Interviewer: The target is a putative ATP-dependent zinc protease domain-containing protein from Pseudomonadota, and the design is a 68-residue minibinder.

Target sequence: MLVVGWQERVDLPLLGLTNLKAKIDTGARTSALHATEIVTFERDGMPWVHFHTRFDDDARDTDVECPILERRDVKNTSGIPETRIVIRTKLRIASRLWRIDLSLTERSEMKFRMIVGRTALRRHSILVNPSKRNLTTPTSAGAPDRKRTAT

Starting design: SWLEAYLEFASMKFLKRMLERLEMLLRKVRRRKREAAGNSEEQRELEEEERELREIIAMVRRAMRRRQ

The two are predicted to dock like this:
């Protein structure tokens, strides 16, 4: 049983993305990643996507390419249908690494580069403490979490 | 598997970056394993993670060898 806060630092190693600030959101069914410059193409008869994403404070612009798992129609916050590309990758939180499906969204107003949704949590014995954050970040001498005092 | 298909067709540039990140994580896991002596639950989780990372790294390295 792993307890996480409502906000955690996570990795998507197969996409080359580390130390992402993610919202752990049981109200969202499918996980989401903020992506820009999304371009689809075909490679060896298979649909693929290329996109860019940026990390938080230490973000490097990272281009990513991977196969498309599916396209999924969802309604945005205004109730308007929107098609999202879904990819498959591995999520790392703390010392756990497992497969997730991840939608790509171009929403510029996401406060978090990533949202970890219900289906990613439900299968892996994870409990969310809505009153805490960064529970999976080491708190020993190397990284005391005082960043929140800047807000 | 989905991962094998991904690795078979991913570009060499992307495979190299993936390998770099995975090896960095493996080093962190090995360090954490040494620091977790005396906590059997944490030790088991870290051992499982290390095994998974080594398997993925081996897959990536095989895919890179096929490209060259």
């Amino acid at each position: 049983m792993l307890v996480v806060g409502w906000q955690e630092r996570v990795d998507l190693p197969l996409l080359g993305l580390t130390n992402l600030k993610a919202k752990i959101d049981t109200g969202a069914r499918t996980s989401a990643l903020h992506a820009t410059e999304i371009v689809t193409f075909e490679r060896d008869g298979m649909p693929w996507v290329h996109f860019h994403t940026r990390f938080d404070d230490d973000a490097r612009d990272t281009d990513v390419e991977c196969p498309i798992l599916e396209r999924r129609d969802v309604k945005n916050t205004s109730g308007i249908p929107e098609t999202r590309i879904v990819i498959r990758t591995k999520l790392r939180i703390a010392s756990r690494l497992w497969r997730i499906d991840l939608s790509l969204t171009e929403r510029s107003e996401m406060k978090f580069r990533m949202i970890v949704g219900r289906t990613a949590l439900r299968r892996h014995s994870i409990l969310v403490n809505p009153s805490k954050r960064n529970l999976t970040t080491p708190t020993s001498a190397g990284a005391p979490d005082r960043k929140r005092t800047a807000t | 598997s989905w991962l094998e298909a991904y690795l078979e067709f991913a570009s060499m540039k992307f495979l190299k970056r993936m390998l770099e990140r995975l090896e960095m994580l493996l080093r962190k896991v090995r360090r954490r394993k040494r620091e977790a002596a005396g906590n059997s639950e944490e030790q088991r989780e870290l051992e499982e993670e290390e095994r998974e990372l080594r398997e993925i790294i081996a897959m990536v390295r095989r895919a890179m060898r096929r490209r060259q």

How does it sit?

Designer: With three helices against the target. On the first, Trp2 and Leu3 cover target Leu14, while Tyr6 and Phe9 meet target Trp48. The second pairs Arg17 with target Asp63 and rests Leu25 on target Pro13. The third pairs Glu45 and Glu49 with target Arg96 and Arg92. Every structure here, and every gain, loss or tie, is computed rather than measured.

Interviewer: Each round starts from the template, the best design so far. Is Leu53→Glu predicted to reduce binding?

Designer: Yes, sharply, and the binder can no longer be placed reliably. Leu53 only grazes target Leu97, so lost contact explains little. A charge may be costly in this greasy spot, or may disturb the binder's own helix packing.

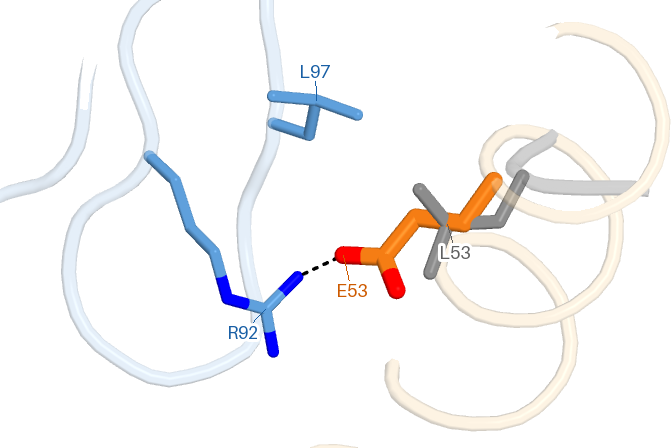
Leu53→Glu near target Arg92 and Leu97, with the old side chain gray, the new one orange and target residues blue. Throughout, dashed lines are the polar contacts of just the one model drawn; some don't hold up in repeat predictions, and the text doesn't count them.

Interviewer: Assuming Leu25→Lys + Glu45→Ala + Glu49→Leu + Ile56→Arg were built, would it beat the template?

Designer: Probably not; it would fall far short, with no dependable placement. The acids paired with target Arg96 and Arg92 disappear, and positive charges replace nonpolar groups beside target Arg92 and Lys90. Repulsion is plausible, though no one mutation can be blamed.

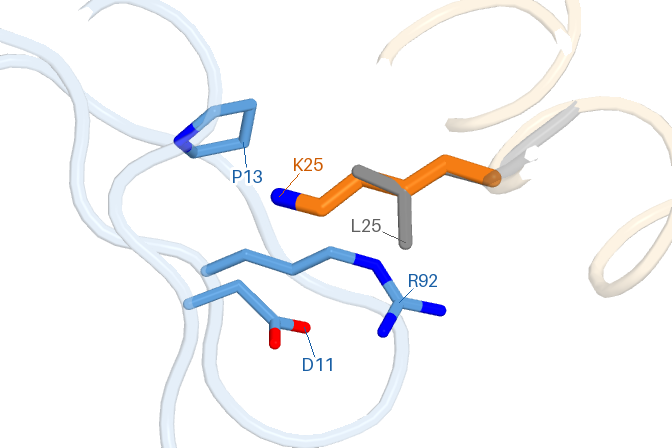
Leu25→Lys, laid onto the earlier pose, with target Asp11, Pro13 and Arg92.

Interviewer: If we make Tyr6→His, do we lose predicted affinity?

Designer: No, we gain it. Histidine keeps tyrosine's packing on target Trp48, Cys66 and Pro67 and its hydrogen bond to the Glu65 backbone, while dropping the bond to the Leu14 backbone. The contacts don't explain the gain; perhaps a smaller ring fits more easily. His6 enters the template.

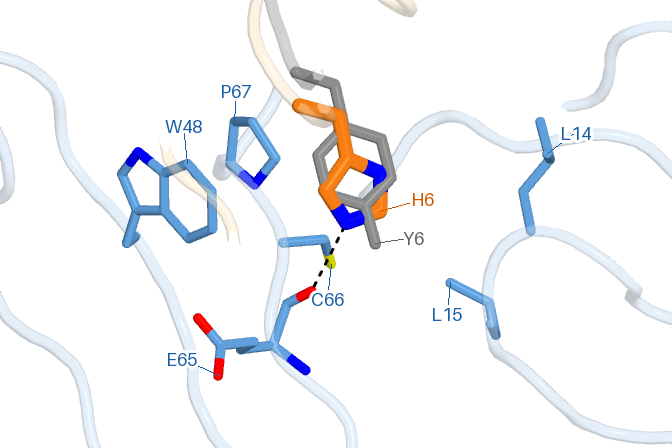
Tyr6→His among target Leu14, Trp48, Glu65, Cys66 and Pro67.

Interviewer: Predict the direction in which Glu49→Gln shifts affinity.

Designer: Neither direction; it is likely unchanged. The salt bridge to target Arg92 becomes a hydrogen bond, and the amide also bonds to the target backbone at Ala94, Ser95 and Arg96. That may offset the lost charge pairing. The template keeps Glu49.

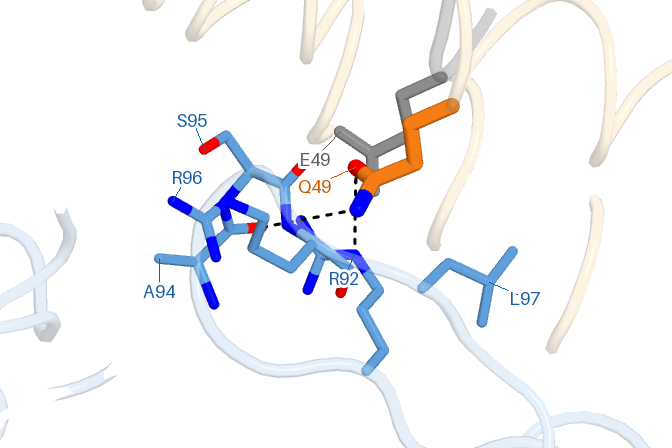
Glu49→Gln beside target Arg92, Ala94, Ser95 and Arg96.

Interviewer: Does Trp2→Asp + Arg21→Tyr + Leu25→Trp reduce modelled binding?

Designer: Yes, severely, leaving the arrangement uncertain. Trp2 spreads across target Leu14, Arg88, Thr89, Lys90 and Arg99, a surface a small acid could hardly cover. Bulky rings also replace Arg21, which bonds to the target Gly16 backbone, and Leu25, so crowding could contribute.

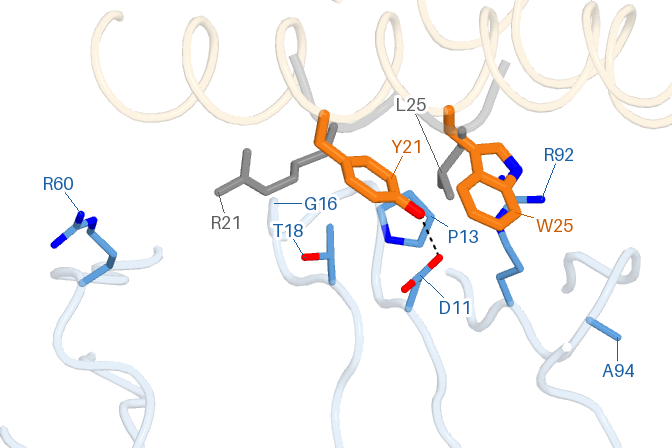
Arg21→Tyr and Leu25→Trp near target Pro13, Gly16, Thr18 and Arg92.

Interviewer: Would Ala10→Ile + Glu35→Tyr + Leu46→Ala + Glu49→Asp, if built, outdo the template?

Designer: Probably not; it would trail badly, and no convincing complex emerges. Ala10 and Leu46 touch the target only lightly, and Glu35 has no lasting contact. The shorter Asp49 might struggle to reach target Arg92, but the cause stays open.

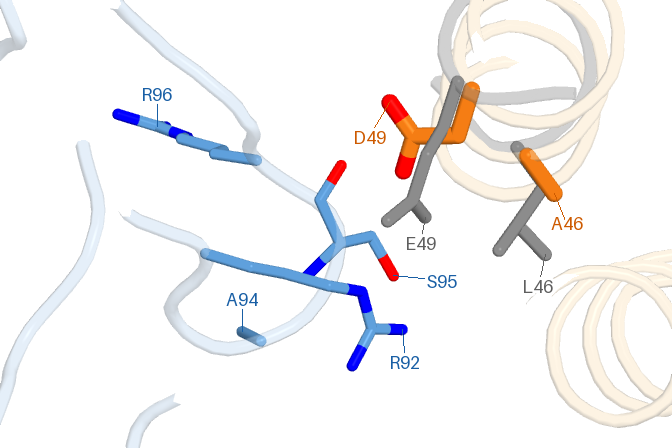
Glu49→Asp and Leu46→Ala, laid onto the earlier pose, with target Arg92 and Ser95.

Interviewer: If we make Leu3→Gln + Phe9→Leu + Arg17→Asp, is affinity expected to fall?

Designer: Yes, steeply. Gln3 still meets target Leu14, and Leu9 keeps most of phenylalanine's contacts, apart from target Met46. Asp17, however, loses arginine's salt bridge and backbone hydrogen bond to target Asp63. Putting an acid near that acid is my main suspect.

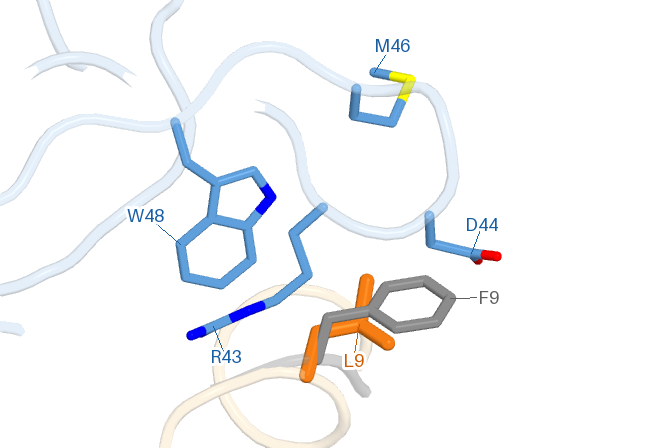
Phe9→Leu against target Arg43, Asp44, Met46 and Trp48.

Interviewer: Which way would Phe14→Leu + Arg17→His + Glu35→Lys move affinity?

Designer: Downward; it likely drops a long way. Phe14 lies on target Leu15, Val64 and Glu65, whereas leucine just brushes Glu65. His17 lets go of target Asp63, and His6 loses much of its hold too. Position 35 stays clear of the target, so the shortened side chains at 14 and 17 seem likelier causes.

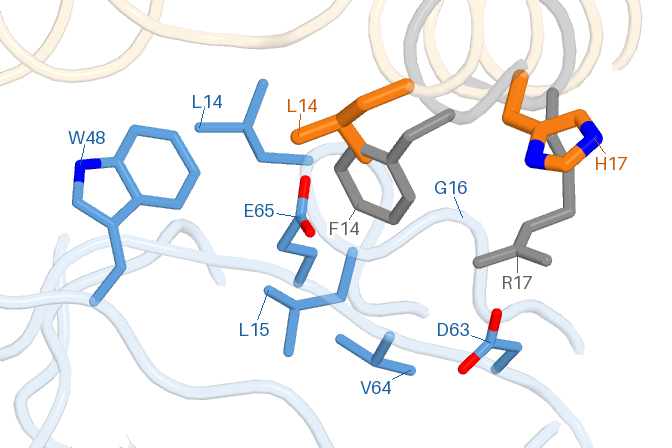
Phe14→Leu and Arg17→His near target Leu15, Asp63, Val64 and Glu65.

Interviewer: Is Phe9→Lys + Ala10→Trp + Ser11→Tyr + Arg17→Ser predicted to weaken binding?

Designer: Yes, greatly, and the binder's position is in doubt. The ring on target Trp48 goes, as do the Ser11 hydroxyl that bonds to target Glu65 and the charge that pairs with target Asp63. Large aromatics in the binder's short loop could add strain.

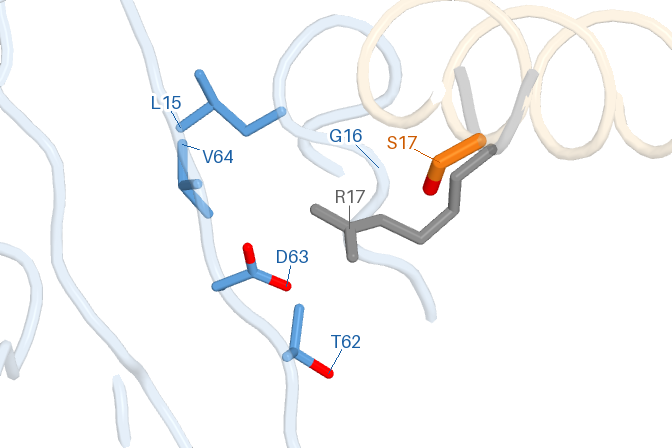
Arg17→Ser, laid onto the earlier pose, with target Thr62, Asp63 and Val64.

Interviewer: Suppose His6→Phe + Arg17→Lys + Leu53→Thr + Ile56→Val were built. Would it beat the template?

Designer: Probably not; it would be far weaker, with no trustworthy fit. These look mild, but phenylalanine cannot hydrogen-bond to the target Glu65 backbone, and lysine lacks arginine's broad bonding head for target Asp63. The smaller residues at 53 and 56 also offer less surface to target Leu97 and Lys90.

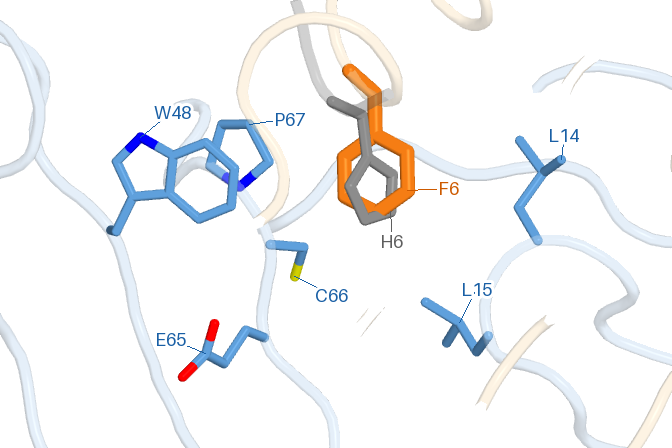
His6→Phe with target Trp48, Glu65, Cys66 and Pro67.

Interviewer: Do we lose predicted affinity with Arg32→Lys?

Designer: No, affinity is kept. Arg32 has no persistent partner here, and lysine merely skims target Ser95. This edge position seems to accept either base, and the template stays as it is.

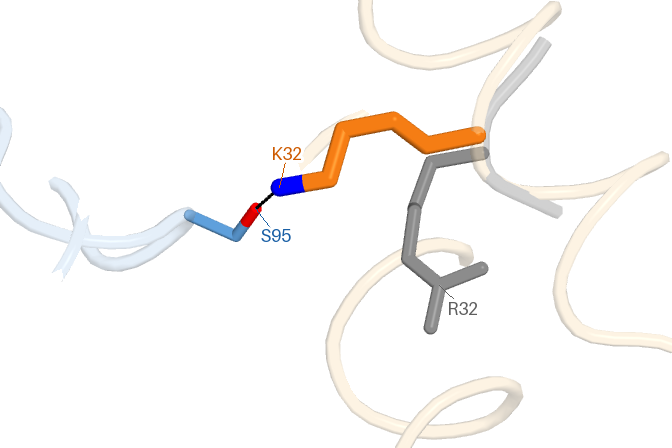
Arg32→Lys beside target Ser95.

Interviewer: Predict how Phe9→Gln + Arg17→Tyr + Ile56→Phe shifts affinity.

Designer: Downward, likely by a lot, and the complex is poorly defined. Glutamine removes the ring against target Met46 and Trp48, tyrosine cannot form a salt bridge with target Asp63, and phenylalanine adds bulk at target Lys90. Any of these could matter.

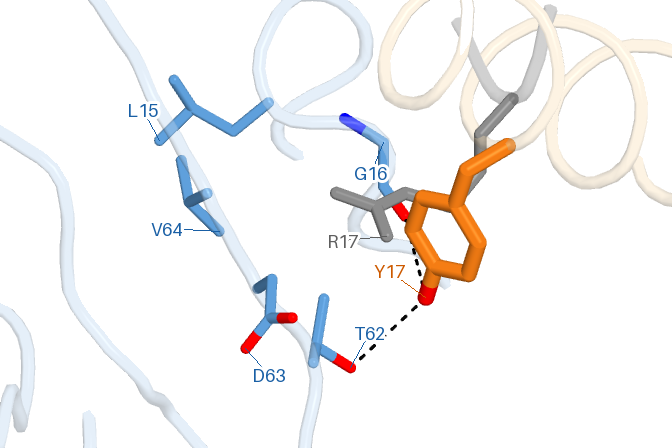
Arg17→Tyr near target Thr62, Asp63 and Val64.

Interviewer: Does His6→Lys + Arg17→Tyr + Glu35→Ser reduce computed binding?

Designer: Yes, heavily, again without a settled placement. A flexible, charged chain replaces the ring against target Trp48 and Pro67, and target Asp63 loses its arginine partner. Since Glu35 sits off the interface, I suspect the other two mutations.

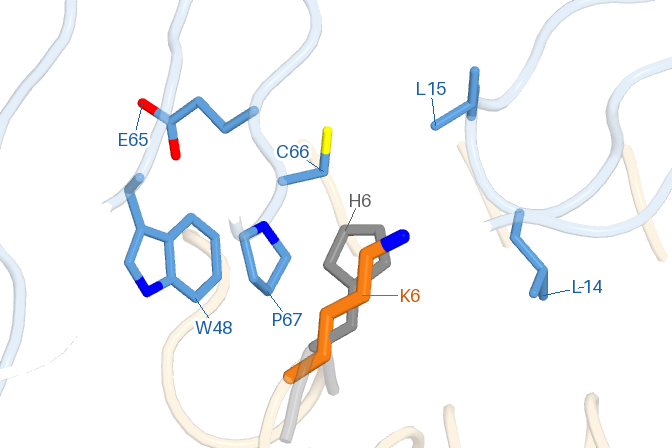
His6→Lys with target Trp48, Glu65, Cys66 and Pro67.

Interviewer: Assuming Ala10→Ser + Lys13→Tyr + Lys28→Asp + Glu49→Gln were built, would it beat the template?

Designer: Most likely, yes. Lys28 had no stable partner, whereas Asp28 forms a salt bridge with target Arg92. Gln49 hydrogen-bonds to that arginine and to the target backbone at Ala94 and Ser95. Ser10 and Tyr13 make only faint contact, and Ser11 loses its bonds to target Glu65. Gln49 alone was neutral, so the new charge pair is an appealing explanation, though it isn't isolated. All four mutations join the template.

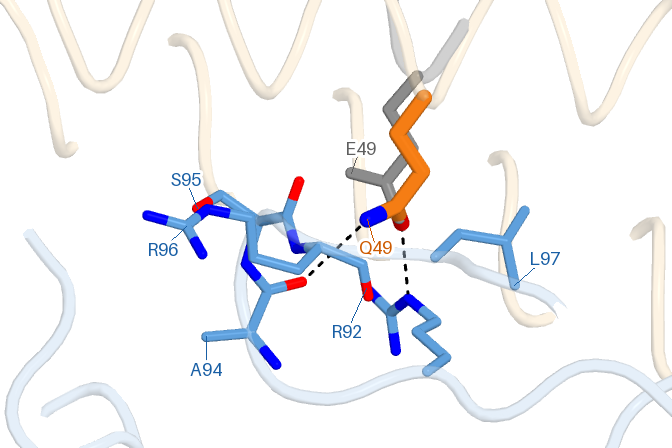
Glu49→Gln with target Arg92, Ala94, Ser95 and Leu97.

Interviewer: If we make His6→Arg + Gln49→Val + Leu53→Tyr, does predicted affinity suffer?

Designer: Yes, it falls a great deal, and the binder shifts. Arg6 touches target Trp48 and Glu65 without histidine's backbone bond. Val49 keeps target Leu97 but gives up glutamine's hydrogen bonds. Tyr53 reaches target Pro13 and Arg92, yet Trp2 leaves target Arg88, Thr89 and Lys90. The new contacts apparently don't repay those losses.

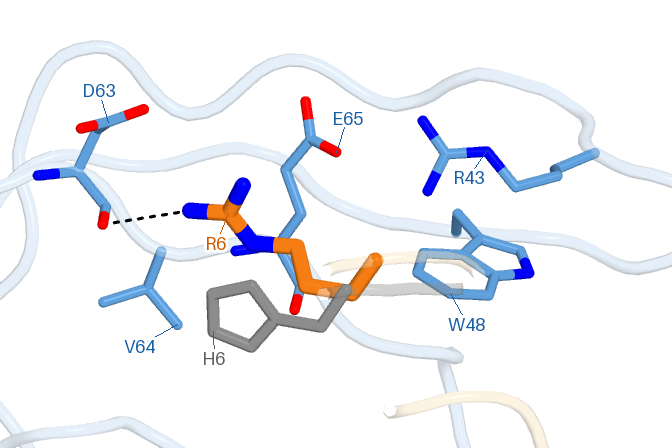
His6→Arg, with the old binder laid onto the new pose, near target Trp48 and Glu65.

Interviewer: In which direction would Phe9→His + Arg21→Lys + Glu45→Asp shift affinity?

Designer: Upward; it likely rises. His9 keeps a ring on target Met46 and Trp48 and adds a hydrogen bond to target Asp44. Lys21 still lies on target Gly16 and Thr18, minus the backbone bond. Asp45 retains the salt bridge to target Arg96 but releases Ser95. The polar ring may suit its mixed surroundings, though the credit belongs to the set, which is carried forward.

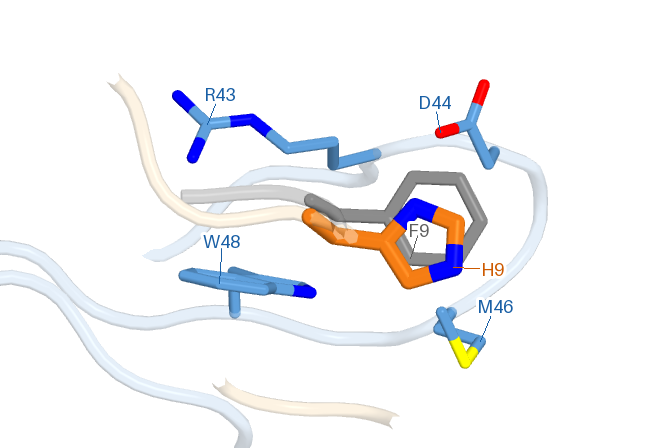
Phe9→His against target Arg43, Asp44, Met46 and Trp48.

Interviewer: Is Gln49→Met expected to reduce binding?

Designer: No, binding holds. Methionine trades glutamine's hydrogen bonds for packing along target Arg92, Ser95, Arg96 and Leu97, seemingly an even exchange. The template keeps Gln49.

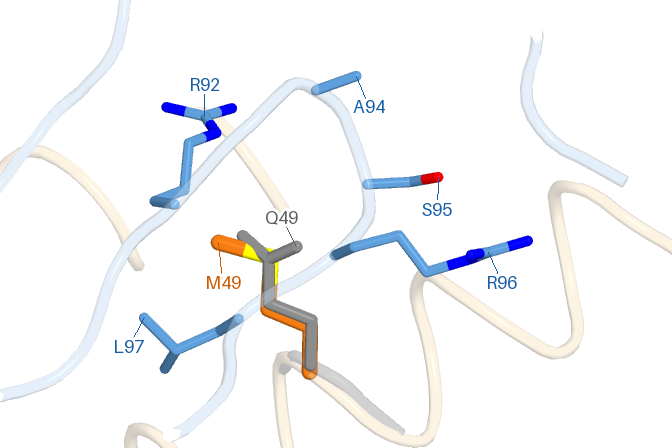
Gln49→Met with target Arg92, Ser95, Arg96 and Leu97.

Interviewer: Which design comes out best overall?

Designer: The one carrying Tyr6→His + Phe9→His + Ala10→Ser + Lys13→Tyr + Arg21→Lys + Lys28→Asp + Glu45→Asp + Glu49→Gln. It is predicted to bind far better than the start, with a confidently modelled interface.

Final design: SWLEAHLEHSSMYFLKRMLEKLEMLLRDVRRRKREAAGNSEEQRDLEEQERELREIIAMVRRAMRRRQ

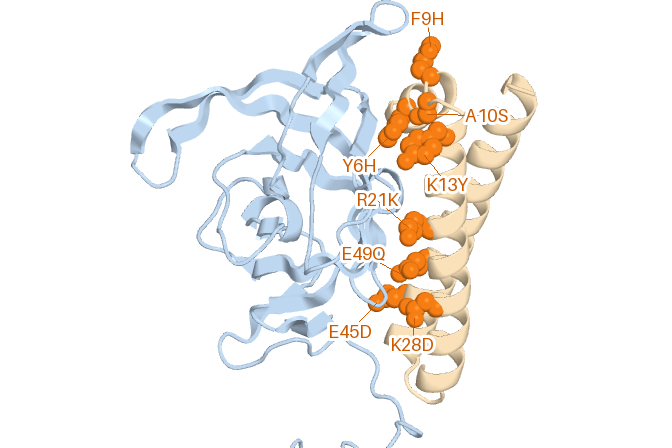
The final complex, with the target pale blue, the binder pale orange and side chains that differ from the start as orange spheres.

Interviewer: So what does this target want from a binder?

Designer: The predictions favor rings along one side: Trp2 over target Leu14 and Lys90, Phe14 on target Val64 and Glu65, and small polar histidines at 6 and 9, against target Pro67 and Trp48 respectively. Only His6 shows its benefit in isolation.

They also favor complementary charges: Arg17 for target Asp63, and acids at 28, 45 and 52 for target Arg92, Arg96 and Lys90. Nonpolar Leu25, Leu53 and Ile56 cover target Pro13, Leu97 and Lys90. Position 49 accepts a fairly long, unbranched chain, with glutamine matching glutamate in one template and methionine in another.

The clearest thing to avoid is an acid at 53. Beyond that, the predictions discourage replacing Arg17, removing the rings or adding positive charge beside the target's basic patch. Every such variant fared much worse, although each carried other mutations too.